An arginine at the entrance to a short β-strand marks this site on dynein axonemal light chain 1. In the starting model, a nanobody held that arginine through backbone hydrogen bonds and ran its third complementarity-determining region (CDR3) alongside the strand.

Target sequence: MAKATTIKEALARWEEKASQKPSEAKEIKLYAQIPPIEKMDASLSMLANCEKLSLSTNCIEKIANLNGLKNLRILSLGRNNIKNLNGLVPQ

Starting nanobody: QLQLVESGGGLVQAGGSLRLSCTASGSTDFMGWFRQGPGKEREFVAVIDWSDGEIYYVDSVKGRFTISRDNAKNTLYLQMNSLKSEDTAVYYCAALGSSGSDLVLYWGKGTRVTVSS

Predicted structure:
């Protein structure tokens, strides 16, 4: 059974290629991970300086864990499995 | 790309009122307000949810804040009454835009609200 790529794993791949710490980056592209990302987990909170984040072309179902993205201006979520925007409203 | 311009922030005494505005560069199906207080994470304040058409508020502002929308002007409003010092924050307008098959959530640069005691 293929295991989804976690946000932490995707960021590790990104950091290796970009030679830049995710916590310092203003733009981070995590689209089209293989295997796809399925969850927006708390690791997103490490992206304190990120202004543009792409999570497009994954298998995310719920928007979650945006609170730590204090500089976020643009979030790309196309080509996922998003069913509603309830994750923007606190539970 | 969808552009959002907030205005209406400022300095106000506790118990006072402010009205925030956010004008979008195009039509959107979702608009809301978030805020970030000093040393805090960005938090939800109010939204008009496109998926079910309902209006939601965070509990701490219910009865004091009113979200409203003028679709003809692509403008979102937040009427803030009975302001408290804990309402001090940068207030961000948020909206949903579409570009082909992409779903993009946008936030503006924010407008600062300071509530003095």

Residues are numbered sequentially along each chain, not by an antibody scheme. All structures were predicted, and every verdict on binding was computed from them rather than measured.

Initially, binder Leu103, Leu105 and Trp107 paired with the target backbone between Arg73 and Gly78. In the binder's framework, Arg42 hydrogen-bonded to the target loop from Asn67 to Leu72, and Phe44 rested on target Val89 and Pro90. Each variant was compared with its parent, the best design up to that point.

## Variant 1: Position 30

Changing Phe30 to Ile in CDR1 was predicted to be deleterious. The model could no longer place the nanobody reliably. Phe30 had made no consistent contact with the target, so the contacts did not explain the result, and the substitution was dropped.

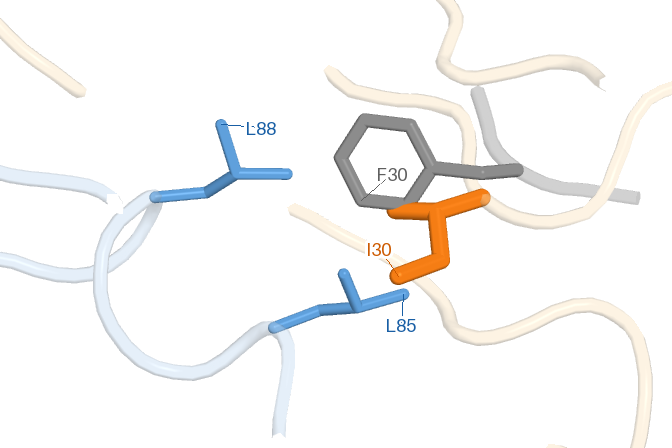
Binder Phe30 (gray) to Ile (orange) is shown with target Leu85 and Leu88 (blue). Each close-up shows one of several predicted models, with close polar atoms joined by dashes; a bond that most other predictions lack is treated as absent in the text.

## Variant 2: Positions 49 and 50

The CDR2 pair Asp49 to Phe and Trp50 to Ile outperformed the parent in silico. Asp49 had only grazed target Asn86, whereas Phe49 lay against target Leu85, taking over from Trp50 while Ile50 made no lasting contact. Replacing a carboxylate with a nonpolar ring beside a leucine plausibly helped, although neither substitution was tested alone. Both were kept.

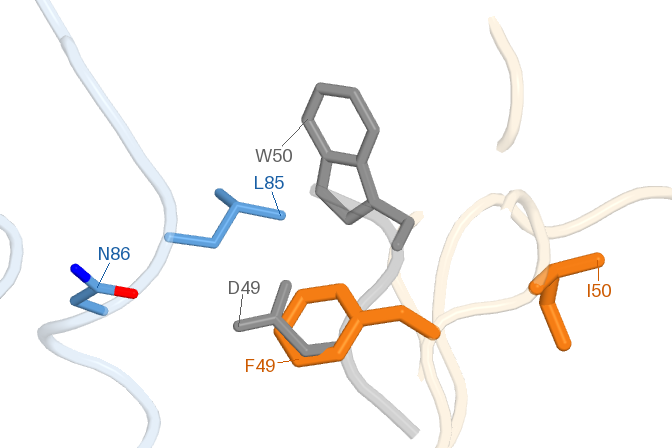
Asp49 to Phe and Trp50 to Ile are shown with target Leu85 and Asn86.

## Variant 3: Positions 30, 56 and 104

Together, Phe30 to Val, Tyr56 to His and Val104 to Thr were computed to be favorable. In the parent, Phe30 had come to rest on target Leu88; the smaller valine only brushed it and Leu85. His56 preserved the tyrosine's contact with target Val89, and Thr104, like the valine before it, skimmed the target strand. These contacts offered no clear reason for the gain, but all three substitutions were carried forward.

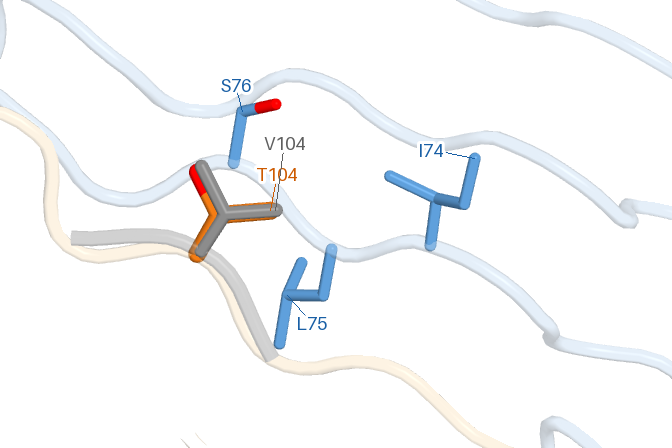
Val104 to Thr is shown beside target Ile74, Leu75 and Ser76.

## Variant 4: Positions 29 and 53

With Asp29 to Ile in CDR1 and Gly53 to Arg in CDR2, the nanobody was more likely to bind, by the model. Ile29 lightly touched target Leu85, where the aspartate had made no stable contact, and position 53 engaged the target in neither form. Elsewhere, binder Val30 settled against target Leu88 as Leu105 left it, and binder Ser101 gained a backbone hydrogen bond with target Arg79. The benefit may therefore have been indirect. This variant became the parent.

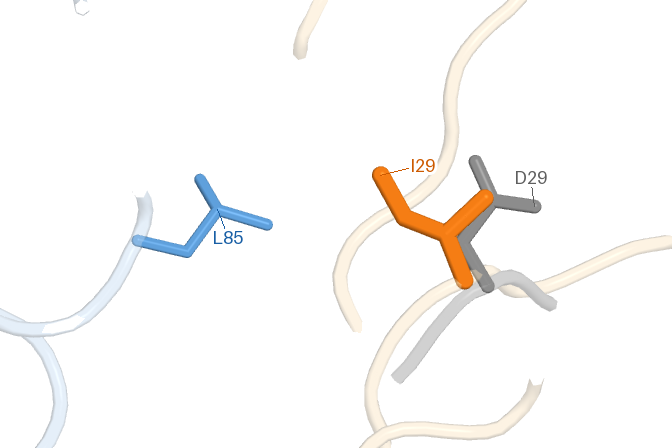
Asp29 to Ile is shown near target Leu85.

## Variant 5: Positions 49 and 101

Combining Phe49 to Tyr with Ser101 to Tyr was predicted to be strongly harmful. Tyr49 stayed on target Leu85 and hydrogen-bonded to its backbone, but lost Val89. In CDR3, Tyr101 gave up the serine's hydrogen bonds to target Arg79 and scarcely reached that residue. Either loss could have outweighed the new bond, and the parent was retained.

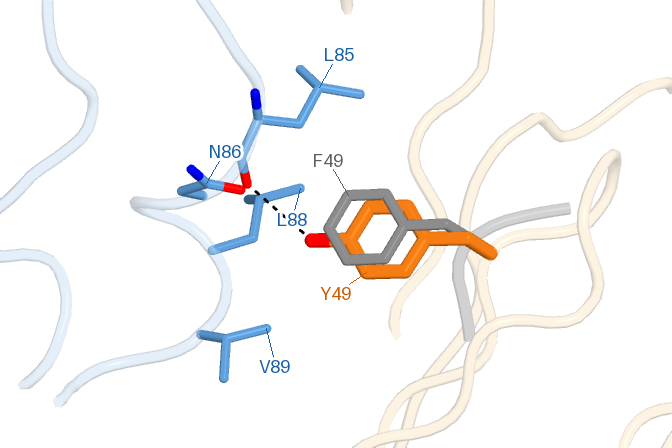
Phe49 to Tyr is shown among target Leu85, Asn86, Leu88 and Val89.

## Variant 6: Positions 49, 102 and 105

A variant bearing Phe49 to Tyr, Asp102 to Glu and Leu105 to Asn underperformed badly in silico and was discarded. No dependable arrangement of the complex emerged, so its contacts could not be read. In the parent, Phe49 had covered target Leu85 and Val89, Asp102 had grazed Gly78, and Leu105 had lain against Leu75. Adding polar groups at the hydrophobic contacts was a plausible cause.

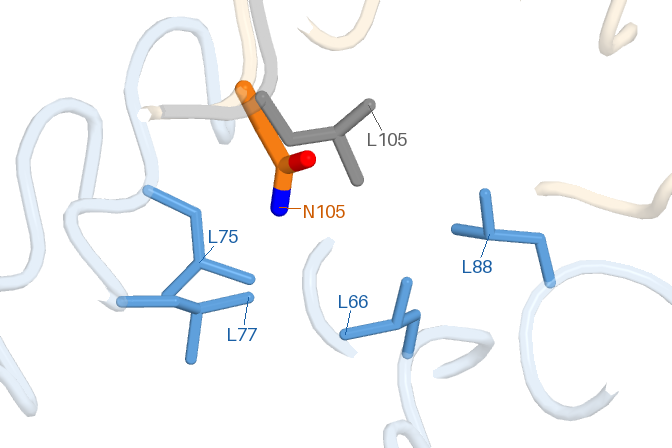
Leu105 to Asn, superimposed on the parent's pose, is shown with target Leu66, Leu75, Leu77 and Leu88.

## Variant 7: Positions 103 and 105

The CDR3 substitutions Leu103 to Phe and Leu105 to Phe were computed to be highly unfavorable. Both residues kept their backbone pairing and reached further across the target, Phe103 to Ile82 and Leu85, and Phe105 to Ile63, Leu77 and Leu88. However, binder Val30 lost target Leu88, and Ser101 lost its backbone bond to target Arg79. The larger rings may have made room for themselves at their neighbors' expense. The leucines stayed.

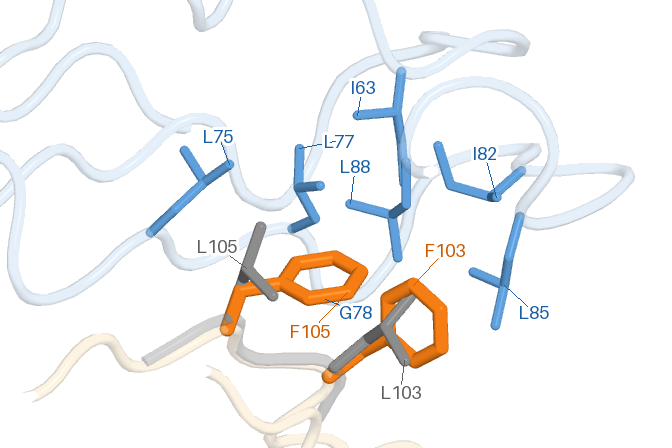
Leu103 to Phe and Leu105 to Phe are shown with target residues including Leu75, Leu77, Ile82 and Leu88.

## Variant 8: Positions 30 and 101

Val30 to Trp with Ser101 to Asp made binding much less likely, by the model. Trp30 exchanged packing against target Leu88 for a hydrogen bond to the Leu85 backbone. Asp101, despite a charge complementary to target Arg79, lost the serine's hydrogen bonds to it. Binder Phe49 also left Leu85, and Arg42 lost its backbone bond to target Asn67, suggesting a wider disturbance. Neither substitution was kept.

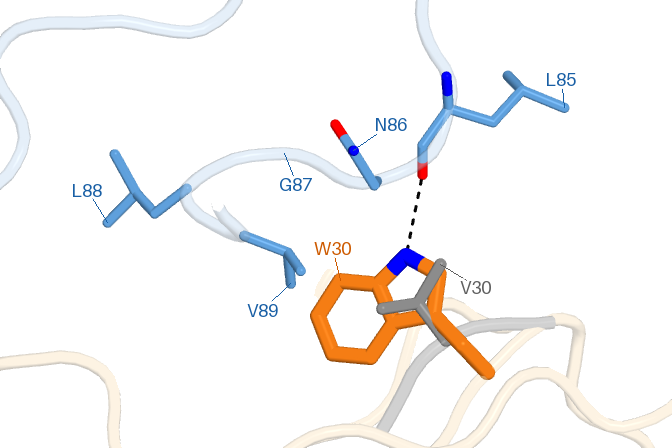
Val30 to Trp is shown against the target segment from Leu85 to Val89.

## Variant 9: Position 97

On its own, Gly97 to Tyr in CDR3 was predicted to be beneficial. Neither residue touched the target consistently, and binder Arg42 stopped packing against target Lys70, so the contacts did not account for the improvement. Because glycine is unusually flexible, replacing it may have steadied the loop. Tyr97 joined the parent.

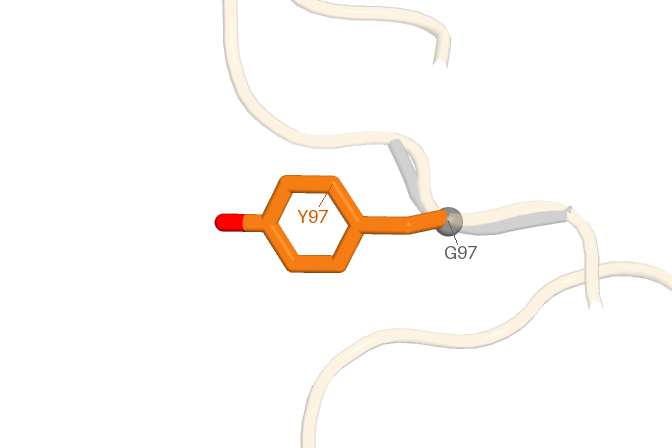
Gly97 to Tyr is shown with no target residue near enough to draw.

## Variant 10: Positions 29 and 49

Ile29 to Asn together with Phe49 to Thr was predicted to be severely deleterious. Neither new residue held on to the target, which removed the light touch of Ile29 on Leu85 and the packing of Phe49 against Leu85 and Val89. Binder Val30 also lost target Leu88. Small polar side chains probably left this hydrophobic patch poorly covered, and the variant was rejected.

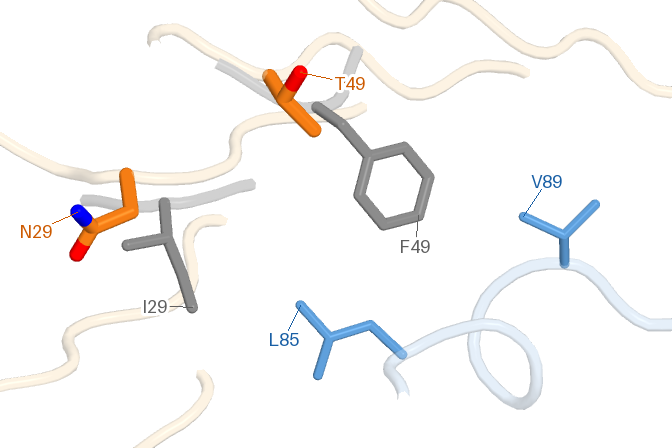
Phe49 to Thr and Ile29 to Asn are shown with target Leu85 and Val89.

## Variant 11: Positions 29 and 101

The pairing of Ile29 to Arg and Ser101 to Asn was predicted to be neutral. Arg29 leaned more fully on target Leu85, perhaps through its aliphatic stem. Asn101 maintained both the backbone bond and the packing with target Arg79, which may explain why it was tolerated. With no clear gain, the parent was unchanged.

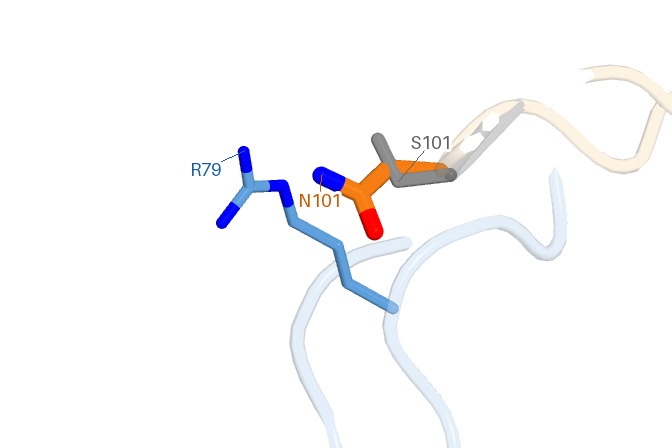
Ser101 to Asn is shown beside target Arg79.

## Variant 12: Position 96

Shortening Leu96 to Val at the base of CDR3 was predicted to be harmless. The valine still reached target Leu85, as binder Ile29 now did more closely, while Val30 and Ser101 lost their packing against target Leu88 and Arg79, respectively. These shifts apparently balanced, and Leu96 was retained.

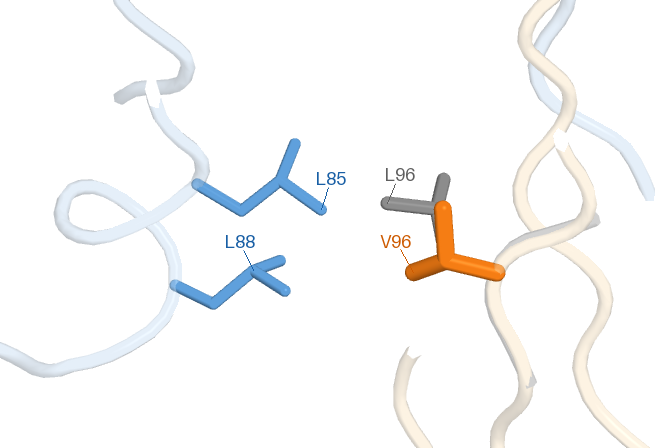
Leu96 to Val is shown with target Leu85 and Leu88.

## Variant 13: Positions 103 and 106

Leu103 to Asn plus Tyr106 to Phe greatly underperformed the parent in silico. Phe106 lay on target Ile74 as the tyrosine had. Asn103 kept its contacts with target Leu77 and Gly78 but lost Ile82, and binder Ser101 no longer packed against target Arg79. A polar amide among aliphatic side chains seemed the likelier cause, though it was not isolated. Both substitutions were dropped.

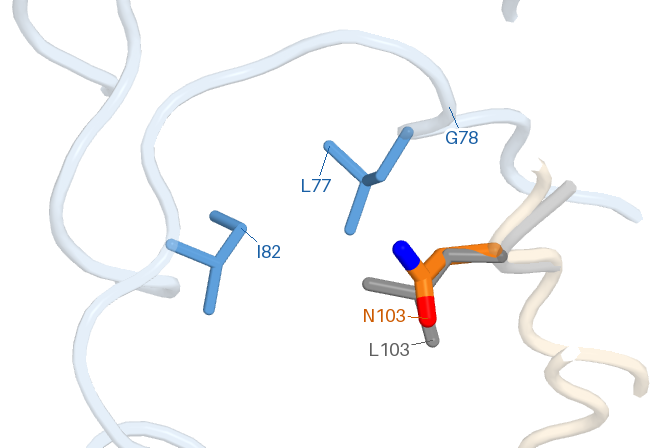
Leu103 to Asn is shown with target Leu77, Gly78 and Ile82.

## Variant 14: Position 102

Asp102 to Asn left the nanobody about as likely to bind, by the model. Either residue merely brushed target Gly78, and binder Arg42 regained its packing against target Lys70. The charge at this CDR3 position appeared to matter little, and the parent stood.

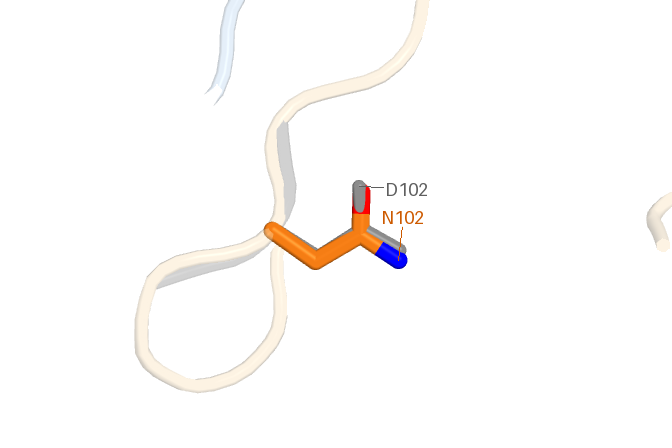
Asp102 to Asn is shown without target residues, none being close enough to draw.

## Variant 15: Positions 49 and 103

Introducing Phe49 to Tyr and Leu103 to Tyr was computed to be very unfavorable. Tyr103 reproduced the leucine's contacts, although binder Ser101 lost its packing against target Arg79. Tyr49 again bonded to the backbone of target Leu85 while giving up Val89. Its recurrence in poor variants cast suspicion on the added hydroxyl, but it had always been accompanied by other substitutions. Neither tyrosine was adopted.

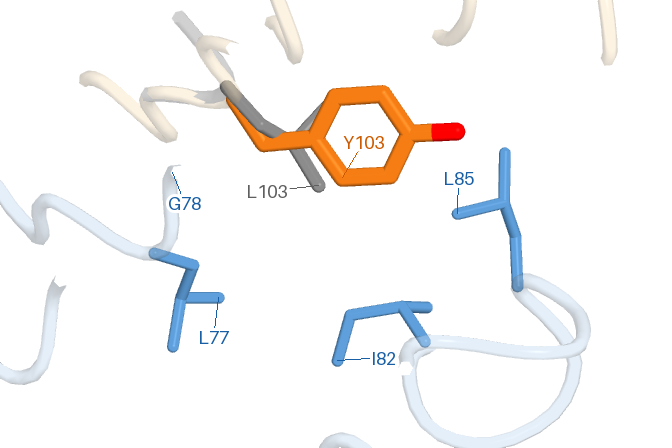
Leu103 to Tyr is shown with target Leu77, Gly78, Ile82 and Leu85.

## Variant 16: Positions 47, 96 and 105

The combination of Val47 to Trp, Leu96 to Met and Leu105 to Ala was predicted to be very harmful. At the edge of CDR2, Val47 had hardly met target Val89, whereas Trp47 pressed on it and on Leu88. Met96 added target Leu88 to its Leu85 contact. Ala105 kept the backbone bond to target Leu75 but lost the packing, and binder Val30, His56 and Ser101 lost packing too. Extra bulk around Leu88 apparently could not compensate, and the variant was set aside.

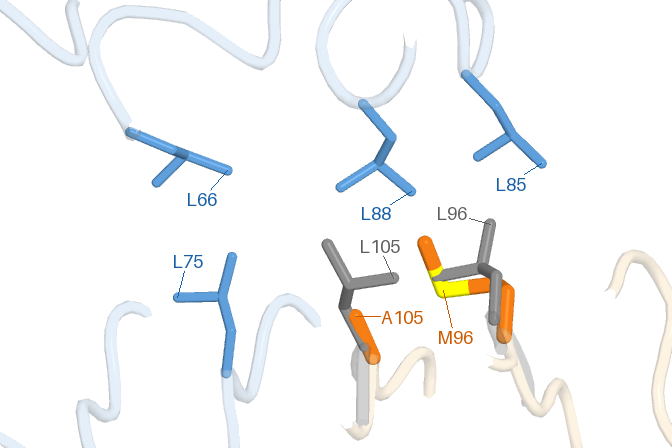
Leu105 to Ala and Leu96 to Met are shown with target Leu66, Leu75, Leu85 and Leu88.

## The resulting design

The best design overall was variant 9, which far outperformed the starting nanobody in silico and had a confidently predicted interface. It carried Ile29, Val30, Phe49, Ile50, Arg53, His56, Tyr97 and Thr104.

Final sequence: QLQLVESGGGLVQAGGSLRLSCTASGSTIVMGWFRQGPGKEREFVAVIFISDREIHYVDSVKGRFTISRDNAKNTLYLQMNSLKSEDTAVYYCAALYSSGSDLTLYWGKGTRVTVSS

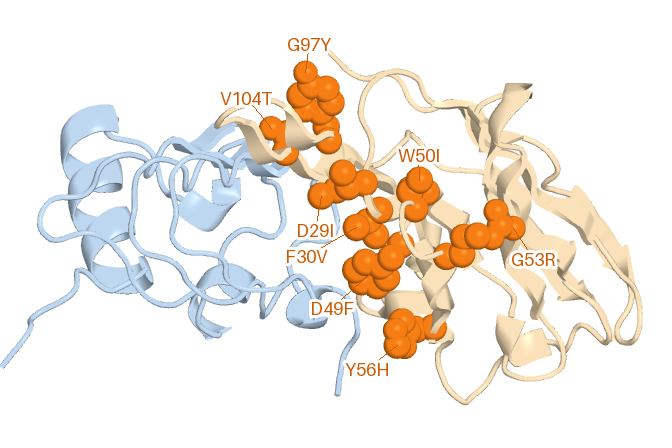
The final complex is shown with the target in pale blue, the binder in pale orange and the side chains that differ from the start as orange spheres.

The predictions favored a binder that paired with the target backbone from Arg73 to Arg79 through positions 101, 103, 105 and 107, with Arg42 holding the adjacent loop. Along this stretch they favored leucine at 103 against target Leu77 and Ile82, leucine at 105 against Leu75, and serine or asparagine at 101. Binder Trp107, Arg42 and Phe44 also carried the interface but were never varied.

Over the target's hydrophobic patch of Leu85, Leu88 and Val89, the predictions favored nonpolar cover from binder Phe49, supported by modest aliphatic side chains at 30 and 96. Away from direct contact, they preferred tyrosine to glycine at 97.

The choices to avoid, all inferred from combined substitutions, were polar groups at 49, tyrosine or aspartate at 101, and smaller, polar or aromatic replacements for the leucines at 103 and 105. In these models, a new hydrogen bond or broader packing often failed to repay the contacts lost elsewhere.